Mutating a minibinder against NusB

The target is the bacterial transcription antitermination factor NusB.

Target sequence: MKRKKVQKNSEKENKNTTSRLFAVQALFQMEAVGKSFNQIKKELKDKLQKEQFENSTIIKPNYSLCEKIIEGASFNQRVIDKTINKAFDNDWNLKTIDPTLRAILRAASSEIIQKKTPVKVIISQFIEITKSFYPFGKEHSLINGLLNKILIDLKID

Starting binder sequence: MTRLEKQVAEFFKPIMDPDDLQQYIAAVRIAEETDDEEERREAEQLAHELTKRAGFKAVDKRQ

Predicted structure:
């Protein structure tokens, strides 16, 4: 019971974390390569099927969560980018930061706007994703600070 | 290496320059296998820099 409960919760959390990472990757690729959302969805599904066949360590994502993050980032792009730029206090702008961090900020902001997951969970998860990209750096501390500023502005409706 | 870190590595694999990818794979392997703390730190730093470089290059060049 206790071990199964912990393992089952870890698998669900891993699925959602994997989904958020795929959304970050998708937003990055849409910028870097110019792929459409539909192309990205097809490629993610094809990649997962191939890797499950060949021996993959990648957890199957929650496609609904991944798709909603990507769609939300596109639909709310203007508000999201404006809010991120405001969090920089005019010292930086979205065009010049690390493009991996830009994708992370856009994905996190999209999920925050959806108001379906507790914000503390969202911030914690995107900090973990940042650590996965930069396990030996301090980028996660920057993301933590920025997301807390972004959260305040996104709630001002 | 965590599961998310492995997924990130697989993300960058088709994006990196072949020379940078070779250095990245070697750096990660050294960081995992070495008993020398200084060598581990240097390998970790190299892997970090190659990850950042891959991201900036991809947006700049649109490989």
């Amino acid at each position: 019971m206790k071990r199964k409960k912990v393992q089952k919760n870890s698998e669900k959390e891993n699925k959602n974390t994997t989904s958020r990472l795929f959304a970050v990757q998708a937003l990055f690729q849409m910028e870097a390569v110019g792929k459409s959302f539909n192309q990205i969805k097809k490629e993610l599904k094809d990649k997962l099927q191939k890797e499950q066949f060949e021996n993959s360590t990648i957890i199957k994502p929650n496609y609904s969560l991944c798709e909603k993050i990507i769609e939300g980032a596109s639909f709310n792009q203007r508000v999201i980018d404006k809010t991120i730029n405001k969090a920089f206090d005019n010292d930086w702008n979205l065009k010049t930061i690390d493009p991996t961090l830009r994708a992370i900020l856009r994905a996190a902001s999209s999920e925050i706007i959806q108001k379906k997951t507790p914000v503390k969970v969202i911030i914690s998860q995107f900090i973990e994703i940042t650590k996965s990209f930069y396990p030996f750096g301090k980028e996660h501390s920057l993301i933590n600070g920025l997301l807390n500023k972004i959260l305040i502005d996104l709630k001002i409706d | 290496m965590t599961r998310l870190e492995k997924q990130v590595a697989e993300f960058f694999k088709p994006i990196m320059d072949p020379d940078d990818l070779q250095q990245y794979i070697a750096a990660v392997r050294i960081a995992e296998e070495t008993d020398d703390e200084e060598e581990r730190r240097e390998a970790e730093q190299l892997a970090h820099e190659l990850t950042k470089r891959a991201g900036f290059k991809a947006v700049d060049k649109r490989q």

All structures and binding outcomes here are computed predictions, and none has been checked by experiment.

In the binder's first helix, Glu5 rests against target Ser132. Is complex formation favoured or disfavoured by p.Glu5Gln?

Prediction: Favoured, and this mutant becomes the parent, the design on which further mutations are made. Gln5 keeps the same contact. Losing a negative charge may help, but the contacts alone do not explain the gain.

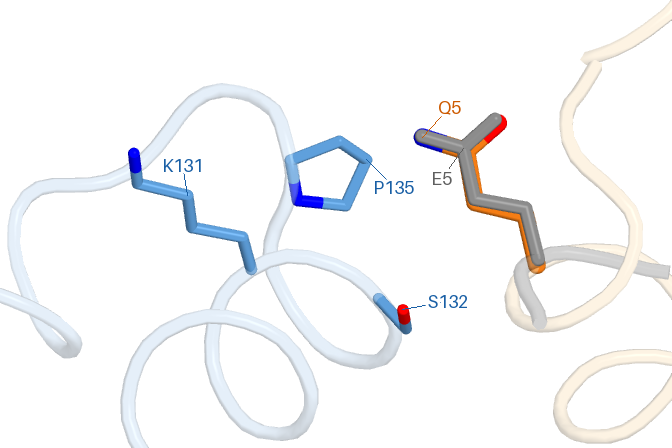
Binder mutation p.Glu5Gln beside target Lys131, Ser132 and Pro135, with the old side chain gray, the new one orange and target residues blue. Dashes in these pictures mark polar contacts in a single prediction; some don't hold up in repeat predictions, and the text doesn't count them.

Binder Pro14, in helix 1, has no steady target contact, while Arg62, in helix 3, lies against target Ala32. What does p.Pro14Gln with p.Arg62Asn do to binding?

Prediction: It enhances binding, and both mutations are kept. Gln14 hydrogen-bonds to target Gln29, while Asn62 only grazes target Glu31 to Gly34. The new bond, or a steadier helix without proline, could be responsible, though neither mutation is tested alone.

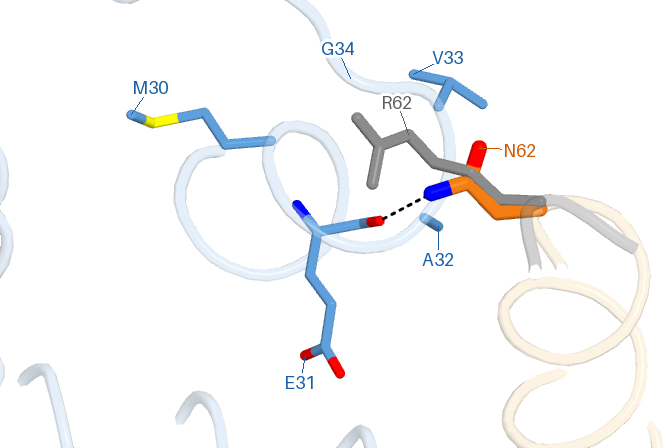
p.Arg62Asn beside target Met30 to Gly34.

In helix 1, binder Glu10 brushes target Lys47 and Glu51, and Ile15 packs against target Phe28. Is p.Glu10Gln with p.Ile15Met a gain, a loss or neutral for binding?

Prediction: Loss, so the parent stays. Met15 still meets target Phe28, but Gln10 has no steady partner. The binder's Gln14 hydrogen bond disappears, as does the packing of its Ala31 and Ala47 on target Phe136. Despite new contacts elsewhere, the fit may be less snug.

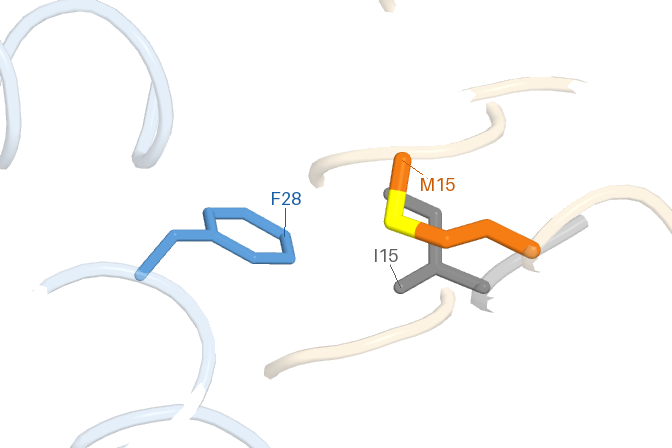
p.Ile15Met beside target Phe28.

Binder Gly55, in helix 3, sits just within reach of target Phe28, Pro99 and Thr100. Is the p.Gly55Leu mutant a poorer binder than the parent?

Prediction: Yes, far poorer, and it is discarded. No reliable bound arrangement emerges. Leucine probably needs more room than exists where this helix approaches the target.

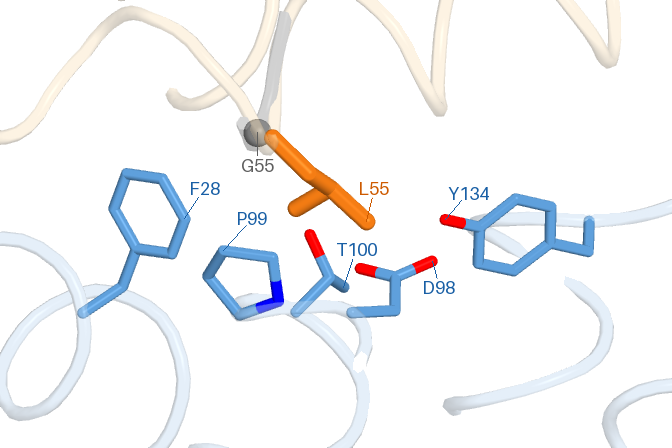
p.Gly55Leu laid onto the parent's pose, near target Phe28, Pro99 and Thr100.

In helix 1, binder Arg3 contacts target Ile59, and Gln7 contacts target Leu21 and Phe22; Gly55 lies near target Phe28. What is the verdict on p.Arg3Tyr, p.Gln7Val and p.Gly55Ala together?

Prediction: Neutral, with binding about the same, so the parent stays. Tyr3 packs against target Ile58 and Ile59 and hydrogen-bonds to Thr18 and the Ile59 backbone. Val7 meets target Leu21 and Ile58, and Ala55 meets target Phe28 and Pro99. Extra contacts need not add up to a better interface.

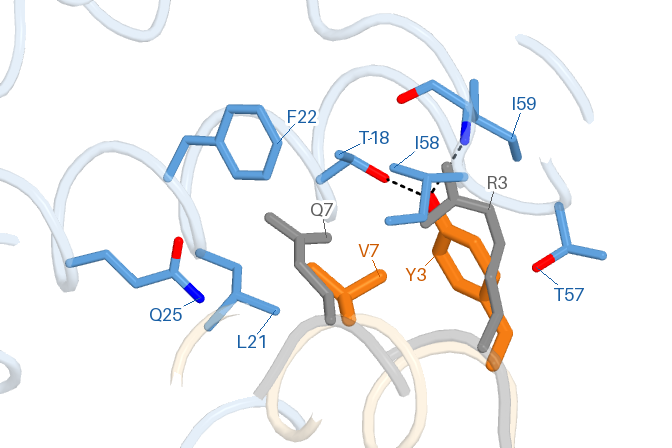
p.Arg3Tyr and p.Gln7Val near target Thr18, Leu21, Phe22, Ile58 and Ile59.

Binder Val28, in helix 2, only skims target Phe136, while Arg3 contacts target Ile59 and Gly55 lies near target Phe28. Is complex formation favoured or disfavoured by p.Arg3Tyr, p.Val28Met and p.Gly55Ala?

Prediction: Favoured, and all three pass into the parent. Tyr3 settles against target Thr18, Met28 against target Phe136, and Ala55 against target Phe28. Methionine's longer, flexible chain plausibly reaches the aromatic ring better than valine. However, this mutant also differs from the previous one in keeping Gln7, so Met28 cannot take sole credit.

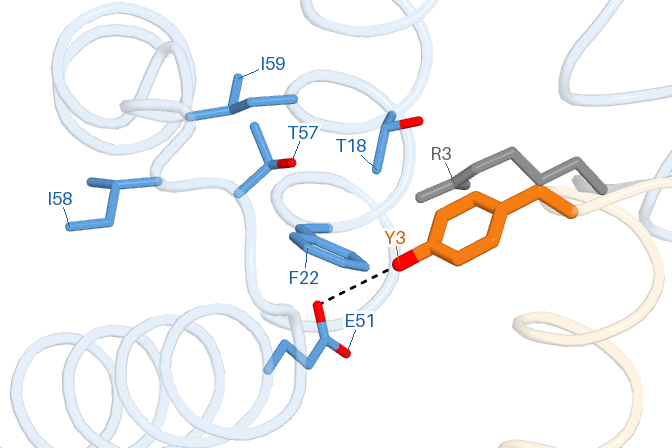
p.Arg3Tyr near target Thr18, Phe22, Ile58 and Ile59.

Binder Phe11, in helix 1, packs against target Gln25, Phe28, Gln29 and Phe133, and Ala55 touches target Phe28. What does p.Phe11Trp with p.Ala55Gly do to binding?

Prediction: It leaves binding roughly unchanged, and neither is kept. Trp11 has the same partners, while Gly55 makes only faint contact. Binder Leu4 and His48 gain packing, but Lys52 loses its salt bridge to target Asp98. The larger ring appears to fit, at least alongside glycine at 55.

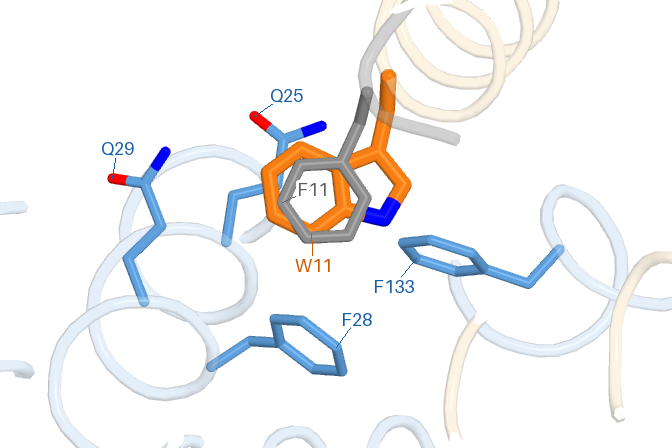
p.Phe11Trp among target Gln25, Phe28, Gln29 and Phe133.

Binder Glu38, in helix 3, makes no lasting contact with the target. Is p.Glu38Val a gain, a loss or neutral for binding?

Prediction: Neutral, and the parent stays. Val38 makes no lasting contact either, so the added hydrophobic surface presumably has nothing on the target to cover.

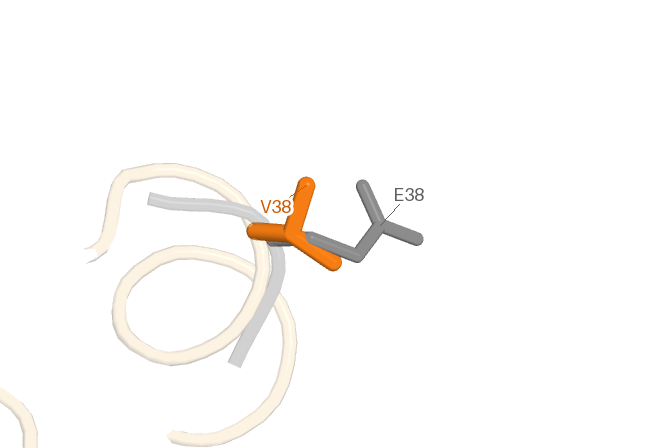
p.Glu38Val, with no target residue close enough to draw.

Along binder helix 1, Leu4 contacts target Thr17 and Leu21, Phe11 contacts target Gln25, Phe28, Gln29 and Phe133, and Ile15 contacts target Phe28. Does combining p.Leu4Pro, p.Phe11Tyr and p.Ile15Val give a poorer binder than the parent?

Prediction: Yes, a much poorer one, and it is dropped. The binder sits differently, with Pro4 on target Glu128 and Val15 scarcely reaching target Ile58. Tyr11 packs against target Leu21, Phe22 and Ile58 and hydrogen-bonds to Gln25 and Lys47. Altering so much of the hydrophobic face probably undoes the original fit, though no single mutation can be blamed.

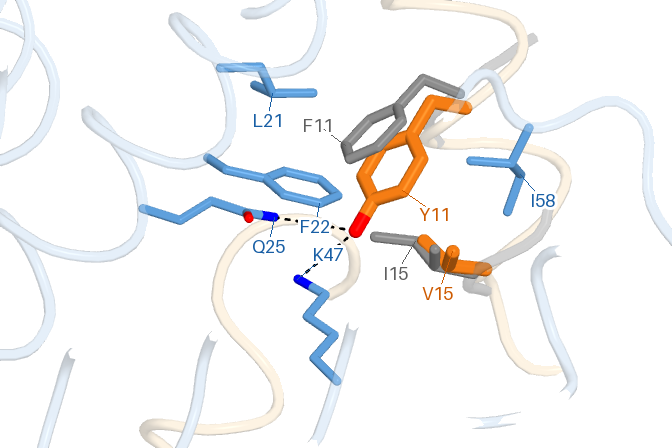
p.Phe11Tyr and p.Ile15Val near target Leu21, Phe22, Gln25, Lys47 and Ile58, with the old binder laid onto the new pose.

Binder Gln7 touches target Leu21 and hydrogen-bonds to target Lys47. In helix 3, Glu37 has no steady partner, while Lys52 forms salt bridges with target Asp98 and Glu139 and rests on Tyr134. What is the verdict on p.Gln7Ile, p.Glu37Pro and p.Lys52Arg together?

Prediction: Neutral; binding hardly moves, and the parent stays. Ile7 trades the hydrogen bond for packing on target Phe22, and Pro37 remains unengaged. Arg52 holds target Asp98 and Tyr134 but loses Glu139. Gains and losses may cancel.

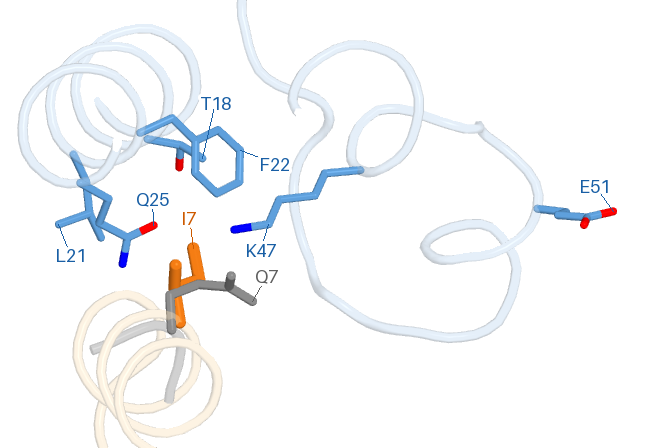
p.Gln7Ile near target Leu21, Phe22 and Lys47.

In helix 3, binder Phe56 covers target Ile97, Asp98 and Pro99, and Ala58 touches target Phe28. Is complex formation favoured or disfavoured by p.Phe56Leu with p.Ala58Glu?

Prediction: Disfavoured, so neither is kept. Leu56 reaches only target Pro99, and Glu58 sets a charged side chain against target Phe28. Either the reduced coverage or a carboxylate beside a hydrophobic ring could account for the loss.

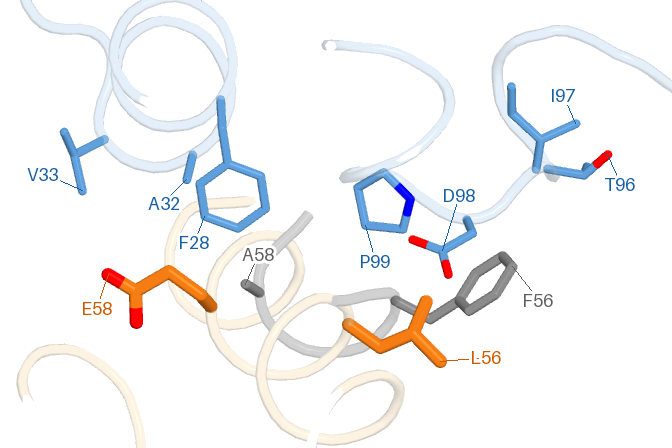
p.Phe56Leu and p.Ala58Glu near target Phe28, Ile97, Asp98 and Pro99.

Binder Gln7 contacts target Leu21 and Lys47, while Asn62 now hydrogen-bonds to the backbone of target Glu31 and lies against Ala32 and Val33. What does p.Gln7Tyr with p.Asn62Met do to binding?

Prediction: It leaves binding much as it was, and the parent stays. Tyr7 packs against target Leu21 and Phe22 and hydrogen-bonds to Gln25. Met62 keeps the packing without the backbone bond, and binder Phe11 loses target Phe133. Both mutated sites seem tolerant of different chemistry.

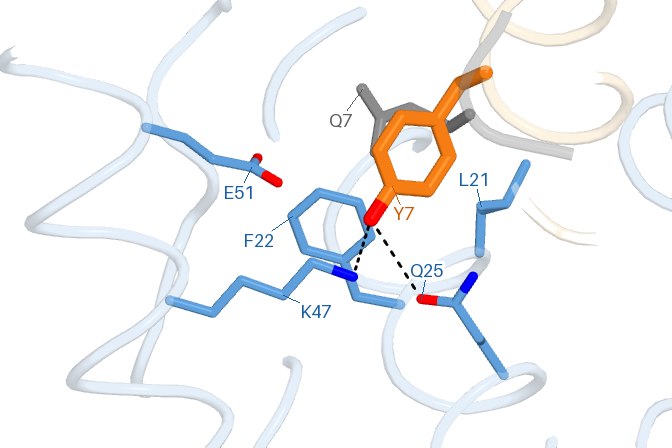
p.Gln7Tyr near target Leu21, Phe22, Gln25 and Lys47.

Binder Ile25, in helix 2, has no steady target contact, whereas Lys52 pairs with target Asp98 and Glu139 and rests on Tyr134. Is p.Ile25Leu with p.Lys52Arg a gain, a loss or neutral for binding?

Prediction: Neutral, and neither is kept. Leu25 stays unengaged, and Arg52 retains only the packing on target Tyr134. The lost salt bridges cost little here, which suggests they are not essential.

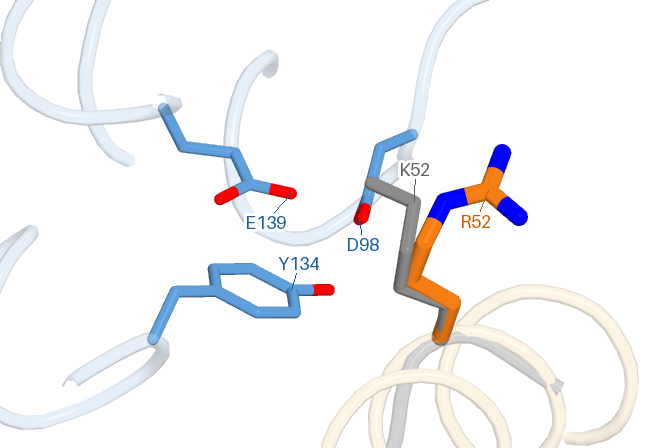
p.Lys52Arg beside target Asp98, Tyr134 and Glu139.

Binder Ala55 packs against target Phe28. Is the p.Ala55Phe mutant a poorer binder than the parent?

Prediction: Yes, poorer by a wide margin, and it is discarded. As with leucine, no dependable pose is found. Glycine and alanine both fit here, so the likely limit is space, with bulky side chains holding helix 3 off the target.

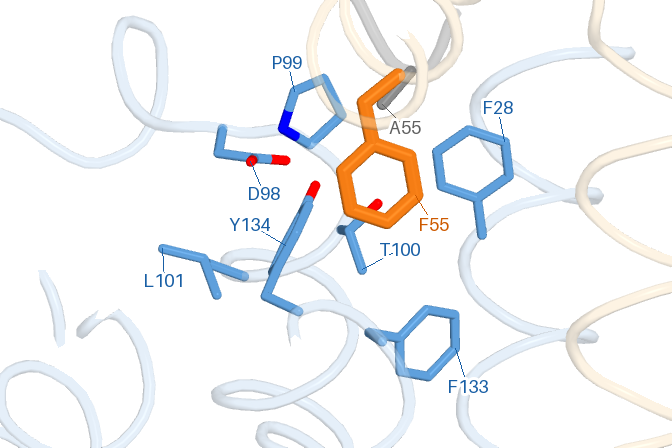
p.Ala55Phe laid onto the parent's pose, near target Phe28, Pro99, Thr100 and Tyr134.

Binder Glu44, in helix 3, lies against target Phe136. What is the verdict on p.Glu44Gln?

Prediction: Neutral, with binding essentially unchanged, so the parent stays. Gln44 makes the same contact, which probably depends on the side chain's shape more than its charge.

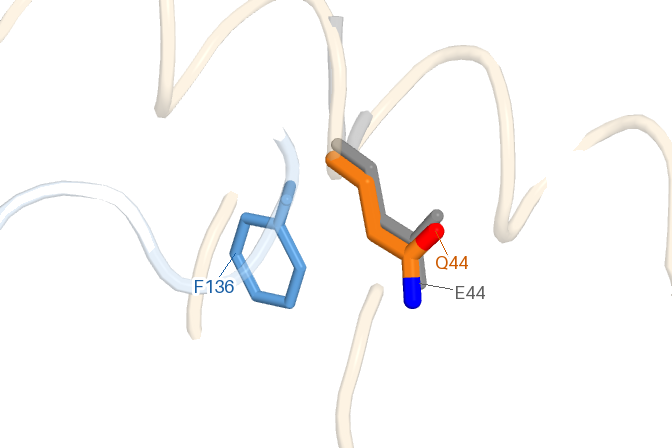
p.Glu44Gln beside target Phe136.

Binder Tyr3 rests on target Thr18, and Gln7 contacts target Leu21 and Lys47. Is complex formation favoured or disfavoured by p.Tyr3Gln with p.Gln7Tyr?

Prediction: Neither, and the parent stays. Gln3 only brushes target Ile58, while Tyr7 spreads across target Thr18, Leu21, Phe22 and Glu51, hydrogen-bonding to the last. The ring at 7 may make up for the one removed from 3.

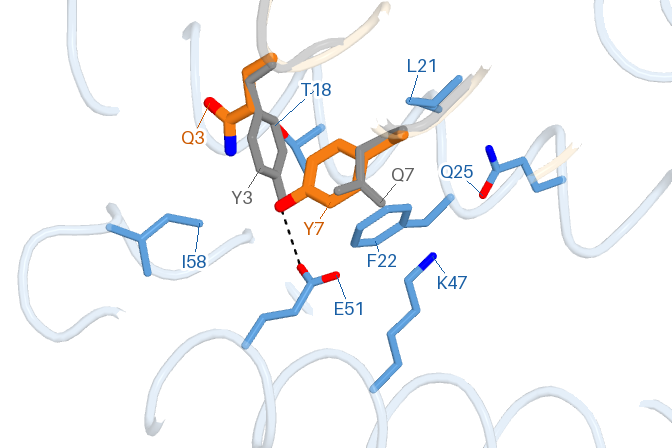
p.Tyr3Gln and p.Gln7Tyr near target Thr18, Leu21, Phe22, Glu51 and Ile58.

Neither binder Leu21, in helix 2, nor binder Lys61, in helix 3, has a steady target contact. What does p.Leu21Tyr with p.Lys61Arg do to binding?

Prediction: It enhances binding, and both are kept. Neither new side chain engages the target, and binder Phe11 loses its contact with target Gln29. The contacts do not explain this gain.

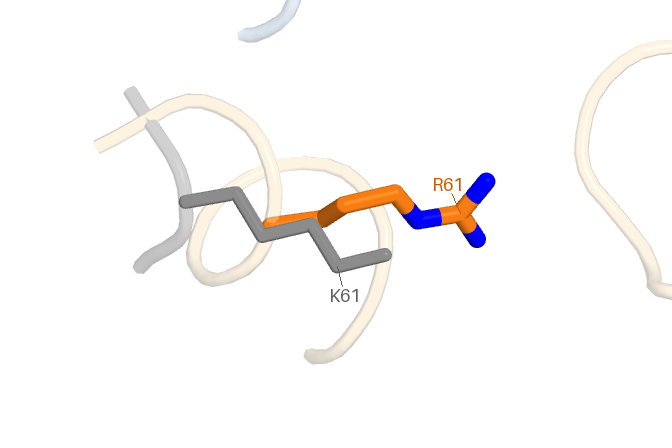
p.Lys61Arg, with no target residue close enough to draw.

This last mutant is the best design overall, with a confidently modelled interface and predicted binding far better than at the start. It carries p.Arg3Tyr, p.Glu5Gln, p.Pro14Gln, p.Leu21Tyr, p.Val28Met, p.Gly55Ala, p.Lys61Arg and p.Arg62Asn.

Final binder sequence: MTYLQKQVAEFFKQIMDPDDYQQYIAAMRIAEETDDEEERREAEQLAHELTKRAAFKAVDRNQ

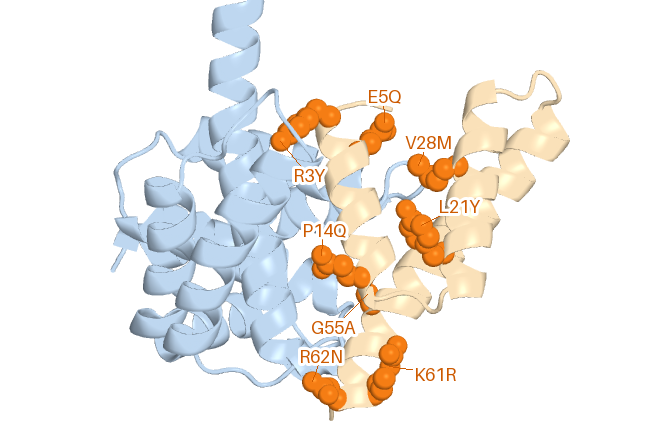
The final complex, with the target pale blue, the binder pale orange and side chains that differ from the start as orange spheres.

Against NusB, the predictions favour a largely hydrophobic binding face. On binder helix 1, Leu4, Val8, Phe11, Phe12 and Ile15 cover the target surface around Leu21, Phe28, Ser132 and Phe133. Binder Met28, Ala31, Glu44 and Ala47 meet target Phe136, with glutamine serving equally at 44. On helix 3, His48, Thr51 and Lys52 lie against target Tyr134, with His48 and Lys52 adding polar links to the nearby acidic residues. Binder Phe56 and Val59 cover target Pro99, and Ala55 and Ala58 sit against target Phe28.

The clearest predicted requirement is a small side chain, glycine or alanine, at binder position 55; avoid leucine or phenylalanine there. Less certainly, since these mutations come in combinations, the predictions favour leaving the hydrophobic face of helix 1 intact, an aromatic ring at 56 and a small uncharged residue at 58. They also favour glutamine over glutamate at 5, while positions 3, 7 and 62 appear to accept both polar and hydrophobic side chains.